# Replacements in a nanobody against a Fibrobacter GIY-YIG domain protein

The target, a GIY-YIG domain-containing protein from Fibrobacter (possibly a single domain of it): MNNNYYVYILTNKYKTVFYTGVTNDLYRRTLEHKMKVNDGFSEKYNADCLVYYELFFNITDAIKREERLKRWKRKWKMELIEKFNPQWKDLFEEIGDACSVAGMTV

The starting nanobody: QVQLQESGGGLVQPGGSLRLSCAASGTFRLKGLLGWYRQAPGKERELVASINRVDDPKYAESVEGRFTISRDNVKNTLYLQMNSLKPEDTAMYYCRDLIRNSWGQGTQVTVSS

Computed backbone of the complex, before any changes:
Amino acid sequence: MNNNYYVYILTNKYKTVFYTGVTNDLYRRTLEHKMKVNDGFSEKYNADCLVYYELFFNITDAIKREERLKRWKRKWKMELIEKFNPQWKDLFEEIGDACSVAGMTV
Amino acid sequence: QVQLQESGGGLVQPGGSLRLSCAASGTFRLKGLLGWYRQAPGKERELVASINRVDDPKYAESVEGRFTISRDNVKNTLYLQMNSLKPEDTAMYYCRDLIRNSWGQGTQVTVSS
């Protein structure tokens, strides 16, 4: 399989909820969280800000990473995110810039 | 959609070096997660190097230690420095914005023994 795989972390405004997932389409998955507050566990806490993503060349490594991150303590997740995204930006805005330049999304 | 353009490919002897460039046209900014792919004849495209928003690189095992990916934010250009080239590195090389799913046209690298 030559598809790219992403482990990602969403959070809410107050950084009190962290949702970890795996996807092969980071833009679409993040948009789904934002538009519907995803039917999963993030809907109650409004975790729709993309604060971390990590590329994997194969699905097995991505799944192992996701499982490990889900077990991490909140403090360790925050440290990981602060190295990757020190300003805690919603990284979906970077993706949104590309969609505006490249024309319509889906 | 022609937003990305690769250059710097060519014919080189084994052990040689090439530096590939990927430029974006117009207002398309090379930021976020970027990568270089290659496709040898009869094979699927494979990711060989990526660089994330904080300039941390990842490499496929086949090129680790020989290739270096980098980005120049002022020039809005992505690079792939390819050293110690081997015949198995012969392929069409593409740059890609992995988040936005944008591809370049490709540049041919041929390593002849």

The site centred on target strands carrying Tyr6, Tyr53 and Leu55, with Phe57 in an adjoining loop and Phe84, Leu91 and Glu94 on nearby helices. The binder met this largely hydrophobic surface with all three CDR loops and part of its framework. Numbering is sequential along each chain, not by an antibody scheme.

All structures and binding effects here were computed, not measured, and may be mistaken. Each trial altered the best design so far, called the reference, and was compared with it.

## Trial 1

The binder's replacements were arginine 53 to glutamate, valine 54 to leucine and arginine 96 to proline. In CDR2, Arg53 had lain against target Phe84 and Leu91, hydrogen-bonded to the Phe84 backbone and formed a salt bridge with Glu94. Val54 also met Phe84, while Arg96 in CDR3 grazed target Asn4.

Binding was predicted to weaken greatly, and no reliable pose emerged. Charge reversal beside target Glu94 was a plausible cause, though not isolated.

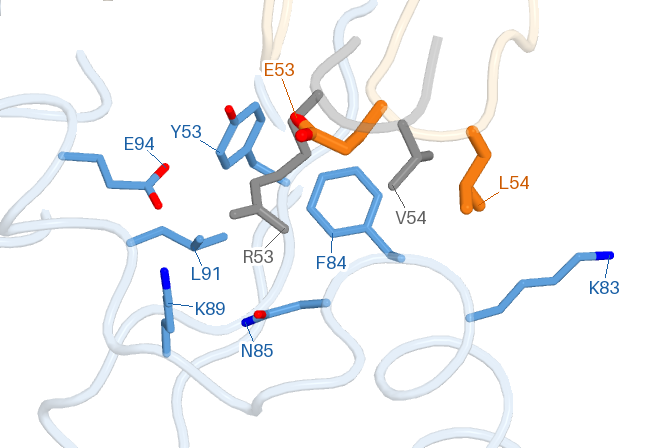
Binder arginine 53 to glutamate and valine 54 to leucine near target Phe84, Leu91 and Glu94, with old side chains gray, new ones orange and target residues blue. Here and below, any dashes link polar atoms that lie close in one sampled model; the text follows the consensus of the predictions, so the two can differ.

## Trial 2

This trial took valine 54 to proline, isoleucine 99 to leucine and arginine 100 to tyrosine. Val54 had rested on target Phe84, and in CDR3 Ile99 met target Tyr53 and Ile95, and Arg100 target Ala98.

The combination was expected to hurt badly. With no trustworthy pose, the blame could not be assigned, although proline may have strained CDR2.

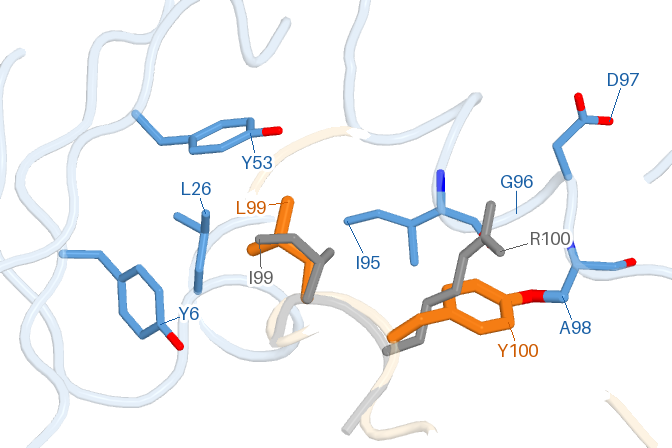
Binder isoleucine 99 to leucine and arginine 100 to tyrosine, near target Tyr53, Ile95 and Ala98.

## Trial 3

Leucine 33 to lysine came with arginine 96 to glutamine. Leu33, in CDR1, had nestled against target Tyr6, Tyr53 and Leu55, while Arg96 only brushed target Asn4.

Predicted binding fell sharply, and the complex could not be modelled confidently. A charge on that hydrophobic patch would probably be costly, though the glutamine may have contributed.

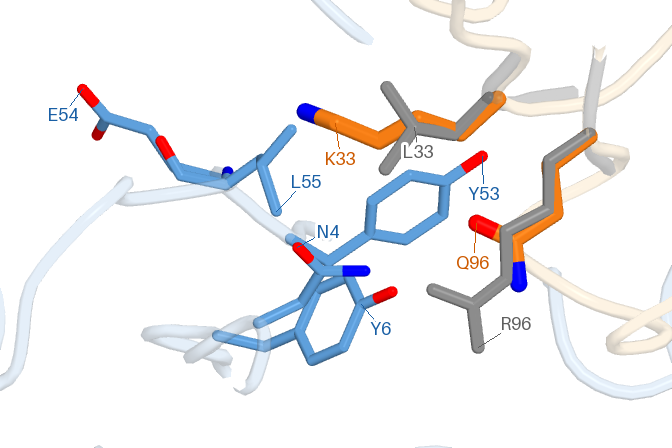
Binder leucine 33 to lysine and arginine 96 to glutamine, overlaid on the reference pose near target Asn4, Tyr6, Tyr53 and Leu55.

## Trial 4

CDR3 received leucine 98 to isoleucine and arginine 100 to lysine. The old side chains had leaned on target Leu55 and Ala98, respectively.

The pair was predicted to strengthen binding and became the reference. Ile98 lightly touched target Asn4, Tyr6 and Leu55, and Lys100 skimmed Glu94, Asp97 and Ala98. Lysine kept a positive charge near acidic residues, but such faint contacts did not explain the gain.

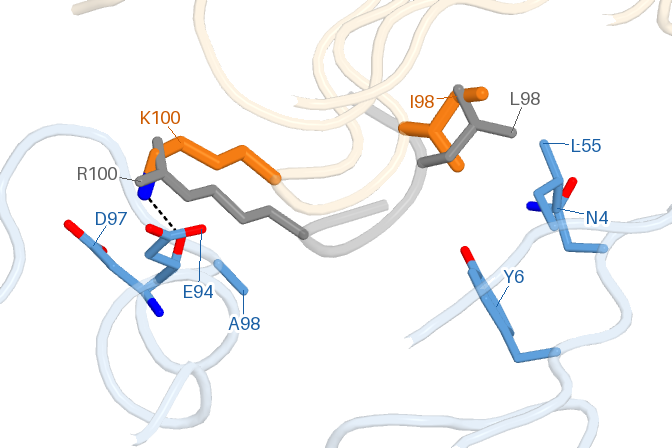
Binder leucine 98 to isoleucine and arginine 100 to lysine, with target Tyr6, Leu55, Glu94 and Asp97.

## Trial 5

Next came asparagine 52 to phenylalanine, arginine 53 to serine and isoleucine 99 to valine. Asn52 and Arg53 had both contacted target Phe84, with Arg53 also reaching Leu91 and Glu94. Ile99 lay against target Tyr6 and Ile95.

A large loss of binding was predicted, with no dependable pose. Serine would be too short to reach target Glu94, but any of the three could have mattered.

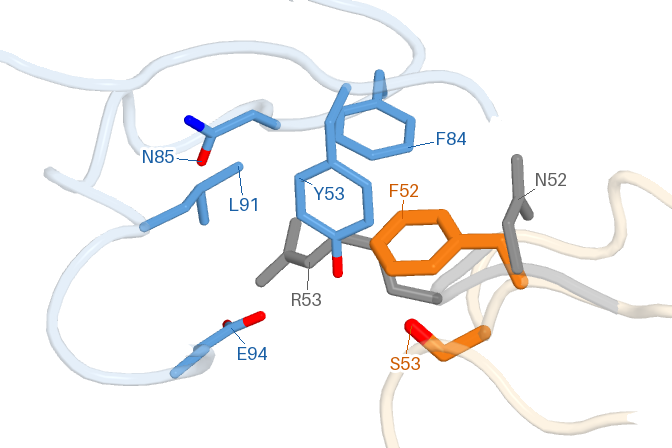
Binder arginine 53 to serine and asparagine 52 to phenylalanine, overlaid on the reference pose beside target Phe84, Leu91 and Glu94.

## Trial 6

The only replacement was tyrosine 59 to asparagine, in CDR2, where the tyrosine had grazed target Phe57.

Predicted binding was essentially unchanged, and the reference stood. Asn59 made the same glancing contact, suggesting that the ring had contributed little.

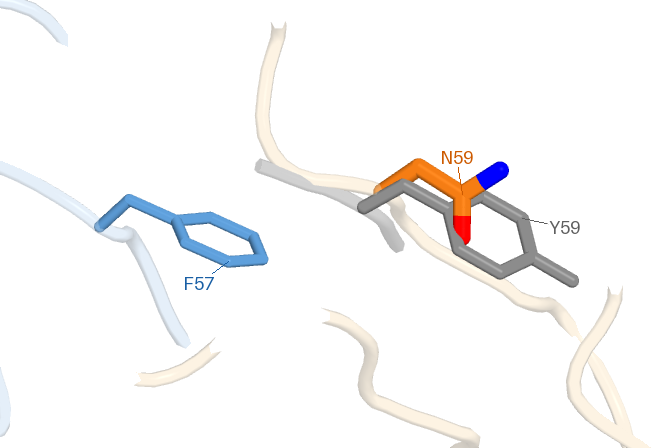
Binder tyrosine 59 to asparagine, beside target Phe57.

## Trial 7

Leucine 33 to valine shortened the binder side chain that sat against target Tyr6, Tyr53 and Leu55.

This alone was expected to hurt severely, and it left no credible pose. Valine is also hydrophobic, so the position probably needed leucine's reach and shape as well.

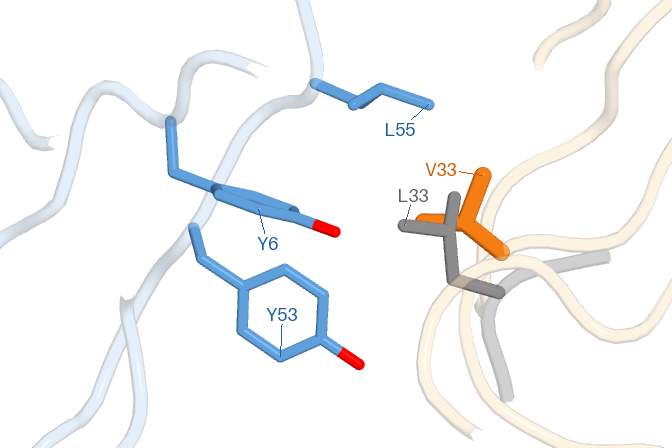
Binder leucine 33 to valine, with target Tyr6, Tyr53 and Leu55.

## Trial 8

Arginine 53 to asparagine was tried by itself, at the binder residue spanning target Phe84, Leu91 and Glu94.

The replacement was predicted to weaken binding. Asn53 kept the packing and hydrogen bond with target Phe84 but lost Leu91 and the Glu94 salt bridge. The pose shifted, bringing binder Ile99 onto target Tyr53. Arginine's length and charge both seemed useful, consistent with the earlier glutamate and serine variants.

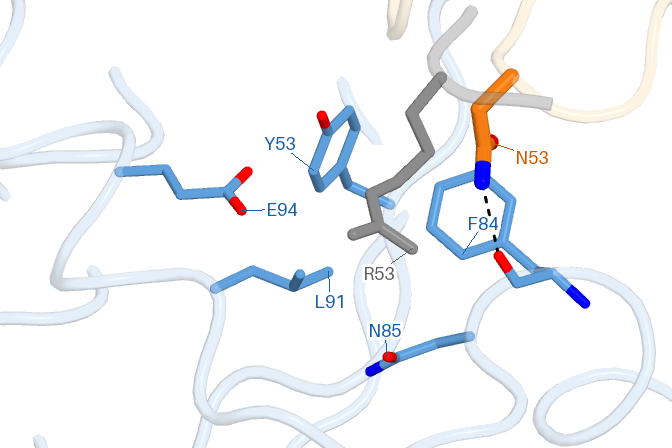
Binder arginine 53 to asparagine, with target Phe84, Leu91 and Glu94.

## Trial 9

In CDR2, serine 50 to tyrosine enlarged a residue that had scarcely reached target Leu55 and Phe57.

The tyrosine was expected to help, and this design became the reference. Its ring settled against both residues, probably covering more hydrophobic surface. The pose shifted, so that binder Lys31 met target Glu94 and Ile99 met Tyr53. In exchange, binder Tyr37 lost its hydrogen bond to target Asn4, Leu47 its packing with Leu55, and Lys58 its packing with Glu54.

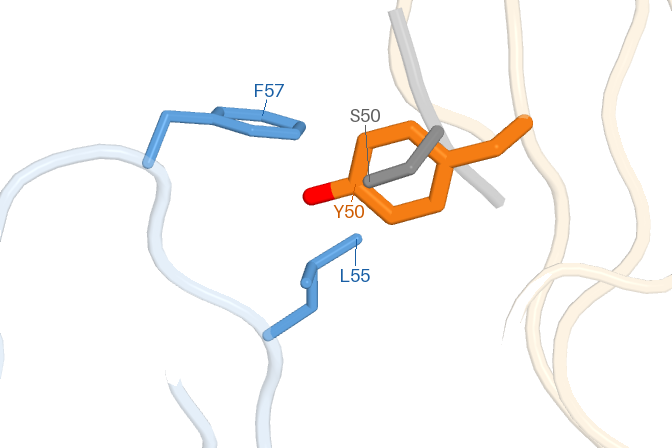
Binder serine 50 to tyrosine, with target Leu55 and Phe57.

## Trial 10

Glycine 32 to tyrosine, valine 54 to tyrosine and arginine 96 to threonine came together. Gly32, in CDR1, had brushed target Tyr53 and Glu94, Val54 had rested on target Phe84, and Arg96 had grazed Asn4.

Much weaker binding was predicted, without a convincing pose. The added rings may have crowded the interface, but neither was tested alone.

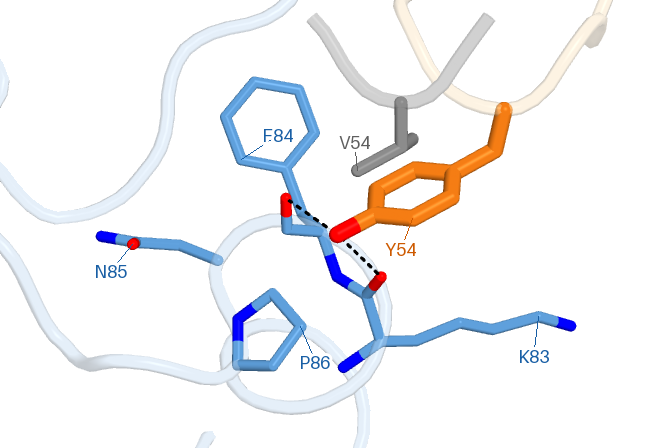
Binder valine 54 to tyrosine, near target Lys83, Phe84 and Pro86.

## Trial 11

The replacements were tyrosine 50 to serine, isoleucine 99 to leucine and asparagine 101 to serine. Tyr50 had covered target Leu55 and Phe57, and Ile99 had met target Tyr6, Tyr53 and Ile95. Asn101, in CDR3, had no lasting contact.

Together they were predicted to strengthen binding, giving a new reference. Leu99 kept the isoleucine's partners, added target Leu26 and formed a main-chain hydrogen bond with Gly96. Ser101 hydrogen-bonded to target Asp97 through backbone and side chain, while Ser50 only skimmed Leu55.

In the shifted pose, binder Arg45 regained a hydrogen bond to target Asn2, Leu47 its contact with Leu55, and Lys58 its salt bridge with Glu54. Binder Lys31 and Lys100 drew away from target Glu94 and Ile95, respectively. Better CDR3 anchoring may have outweighed losing the ring, though no replacement was isolated. Leu99 had also appeared in trial 2, so its company evidently mattered.

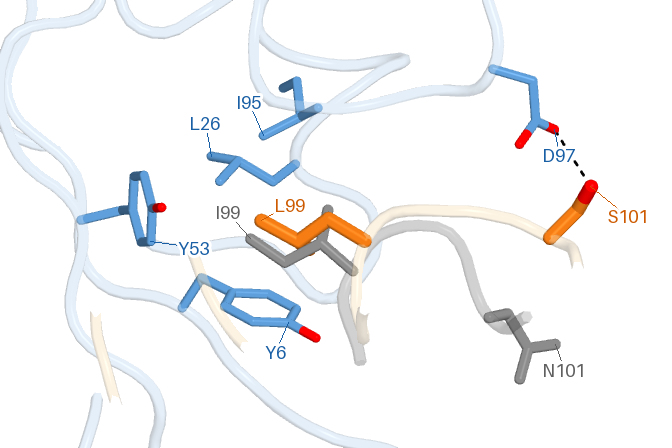
Binder isoleucine 99 to leucine and asparagine 101 to serine, with target Tyr6, Leu26, Tyr53, Ile95 and Asp97.

## Trial 12

Aspartate 55 to glycine removed a CDR2 side chain that had no steady partner on the target.

This was expected neither to help nor to hurt, and was not kept. Gly55 also stayed clear of the target, and binder Arg45 lost its hydrogen bond to target Asn2 at no evident cost.

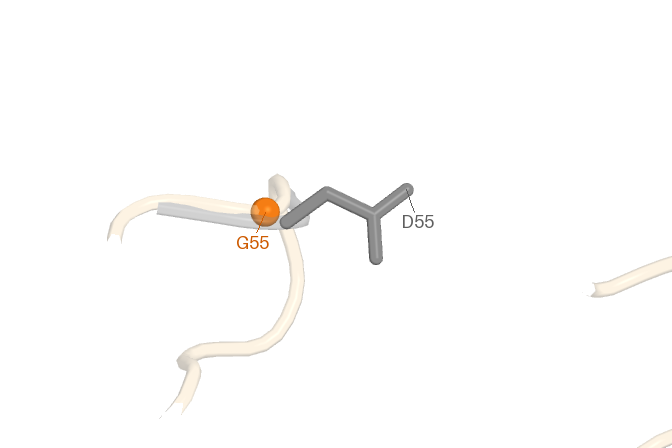
Binder aspartate 55 to glycine, with no target residue near enough to draw.

## Trial 13

This variant combined leucine 33 to asparagine, leucine 99 to tyrosine and serine 102 to threonine. Leu33 had contacted target Tyr53 and Leu55. Leu99 had sat among target Tyr6, Leu26, Tyr53 and Ile95 while bonding to Gly96, and Ser102 had grazed Asp97.

The set was predicted to weaken binding substantially. Asn33 lost target Leu55, Tyr99 lost Tyr53 and the Gly96 bond, and Thr102 made no stable contact. Binder Ile98 and Lys100 also lost packing. A polar residue at 33 and a bulky ring at 99 were both plausible causes.

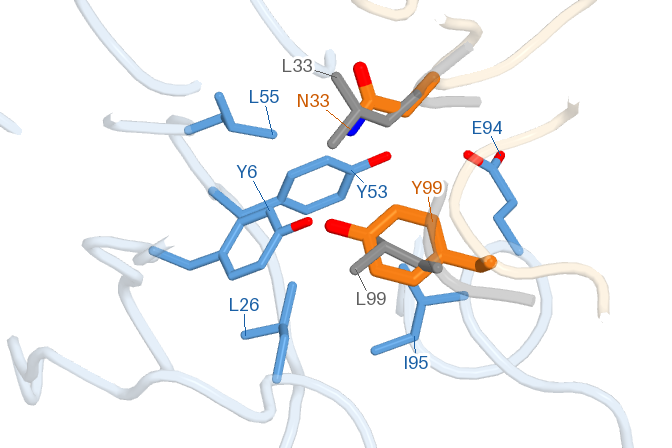
Binder leucine 99 to tyrosine and leucine 33 to asparagine, with target Tyr6, Leu26, Tyr53, Leu55 and Ile95.

## Trial 14

Glycine 32 to leucine was paired with leucine 99 to isoleucine. Gly32 had lain just within reach of target Tyr53 and Glu94, and Leu99 had occupied its hydrophobic pocket, bonded to target Gly96.

The pair was expected to hurt considerably. Leu32 pressed against target Glu94, while Ile99 kept only Tyr53 and Ile95. Binder Ser101 lost its backbone bond to target Asp97, and Arg53 its contact with Leu91. Isoleucine's branching may have suited the pocket less well, or the bulk at 32 may have displaced neighbouring loops.

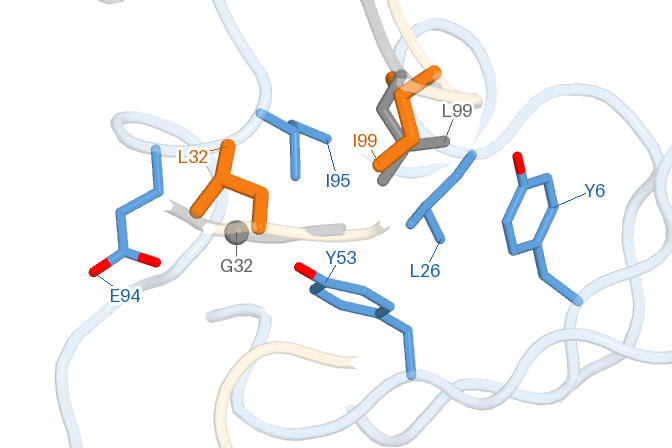
Binder leucine 99 to isoleucine and glycine 32 to leucine, with target Tyr6, Leu26, Tyr53, Glu94 and Ile95.

## Trial 15

Leucine 30 to phenylalanine altered a CDR1 residue with no persistent target contact.

The prediction showed no real change in binding, so the reference remained. Phe30 found no partner either, and the bond from binder Arg45 to target Asn2 again seemed dispensable.

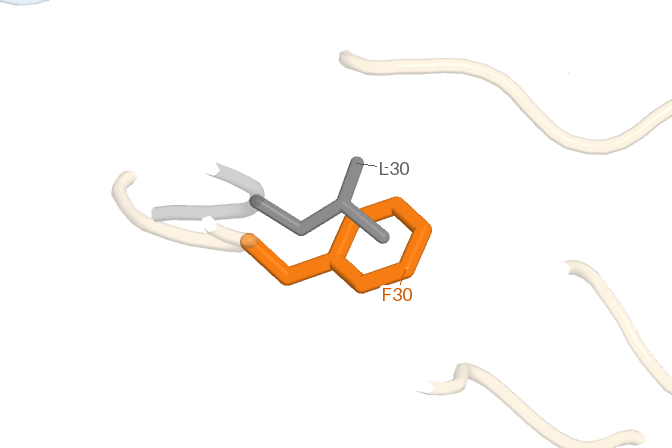
Binder leucine 30 to phenylalanine, with no target residue close enough to show.

## Trial 16

Glycine 32 to proline accompanied lysine 100 to serine. The glycine had brushed target Tyr53 and Glu94, and the lysine had leaned on target Gly96.

Binding was predicted to weaken. Pro32 contacted target Glu94, and Ser100 only grazed Asp97. Binder Ile98 left target Leu55, and Leu99 lost Tyr53 and its Gly96 bond. Either replacement might have unseated CDR3.

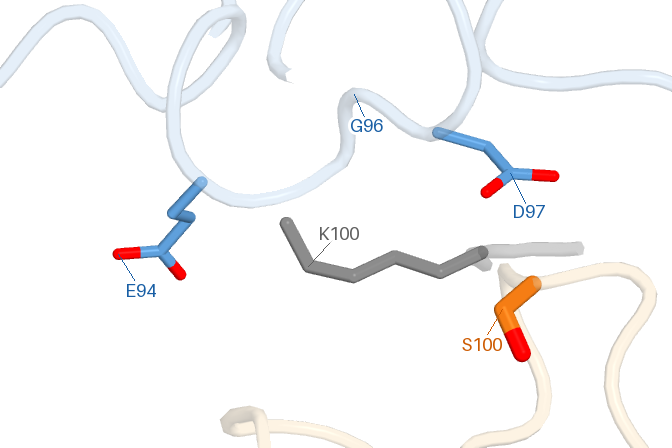
Binder lysine 100 to serine, with target Glu94, Gly96 and Asp97.

## The final design and what the target favored

The best design overall came from trial 11: QVQLQESGGGLVQPGGSLRLSCAASGTFRLKGLLGWYRQAPGKERELVASINRVDDPKYAESVEGRFTISRDNVKNTLYLQMNSLKPEDTAMYYCRDILKSSWGQGTQVTVSS

It differed from the start only in CDR3, at Ile98, Leu99, Lys100 and Ser101. It was predicted to bind far more strongly, with a confidently modelled interface, although binder Lys31 and Arg53 lay near the like-charged target Lys89.

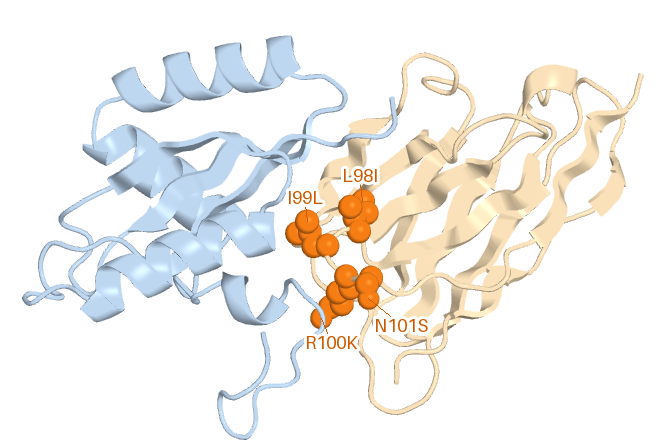
The final complex, with the target pale blue, the binder pale orange and side chains that differ from the start as orange spheres.

The predictions favored leucine at binder position 33, against target Tyr53 and Leu55, and a long, positive arginine at 53, bridging Phe84, Leu91 and Glu94. Single replacements supported both. On evidence from combined replacements, they favored leucine at 99 in the pocket of target Tyr6, Leu26, Tyr53 and Ile95, flanked by Ile98 and Lys100, with a small hydrogen-bonding Ser101 beside target Asp97.

Binder Leu47 and Ala60 covered target Phe57, and Lys58 paired with Glu54, but these were never varied. Tyrosine at 50 was expected to help in one setting, yet the best design did without it. Positions 30, 55 and 59 tolerated the replacements tried.

The predictions argued against shorter or polar residues at 33, and against short or acidic ones at 53. Replacing binder Gly32, Val54 or Arg96 always accompanied a predicted loss, though only alongside other changes, so those positions called for caution.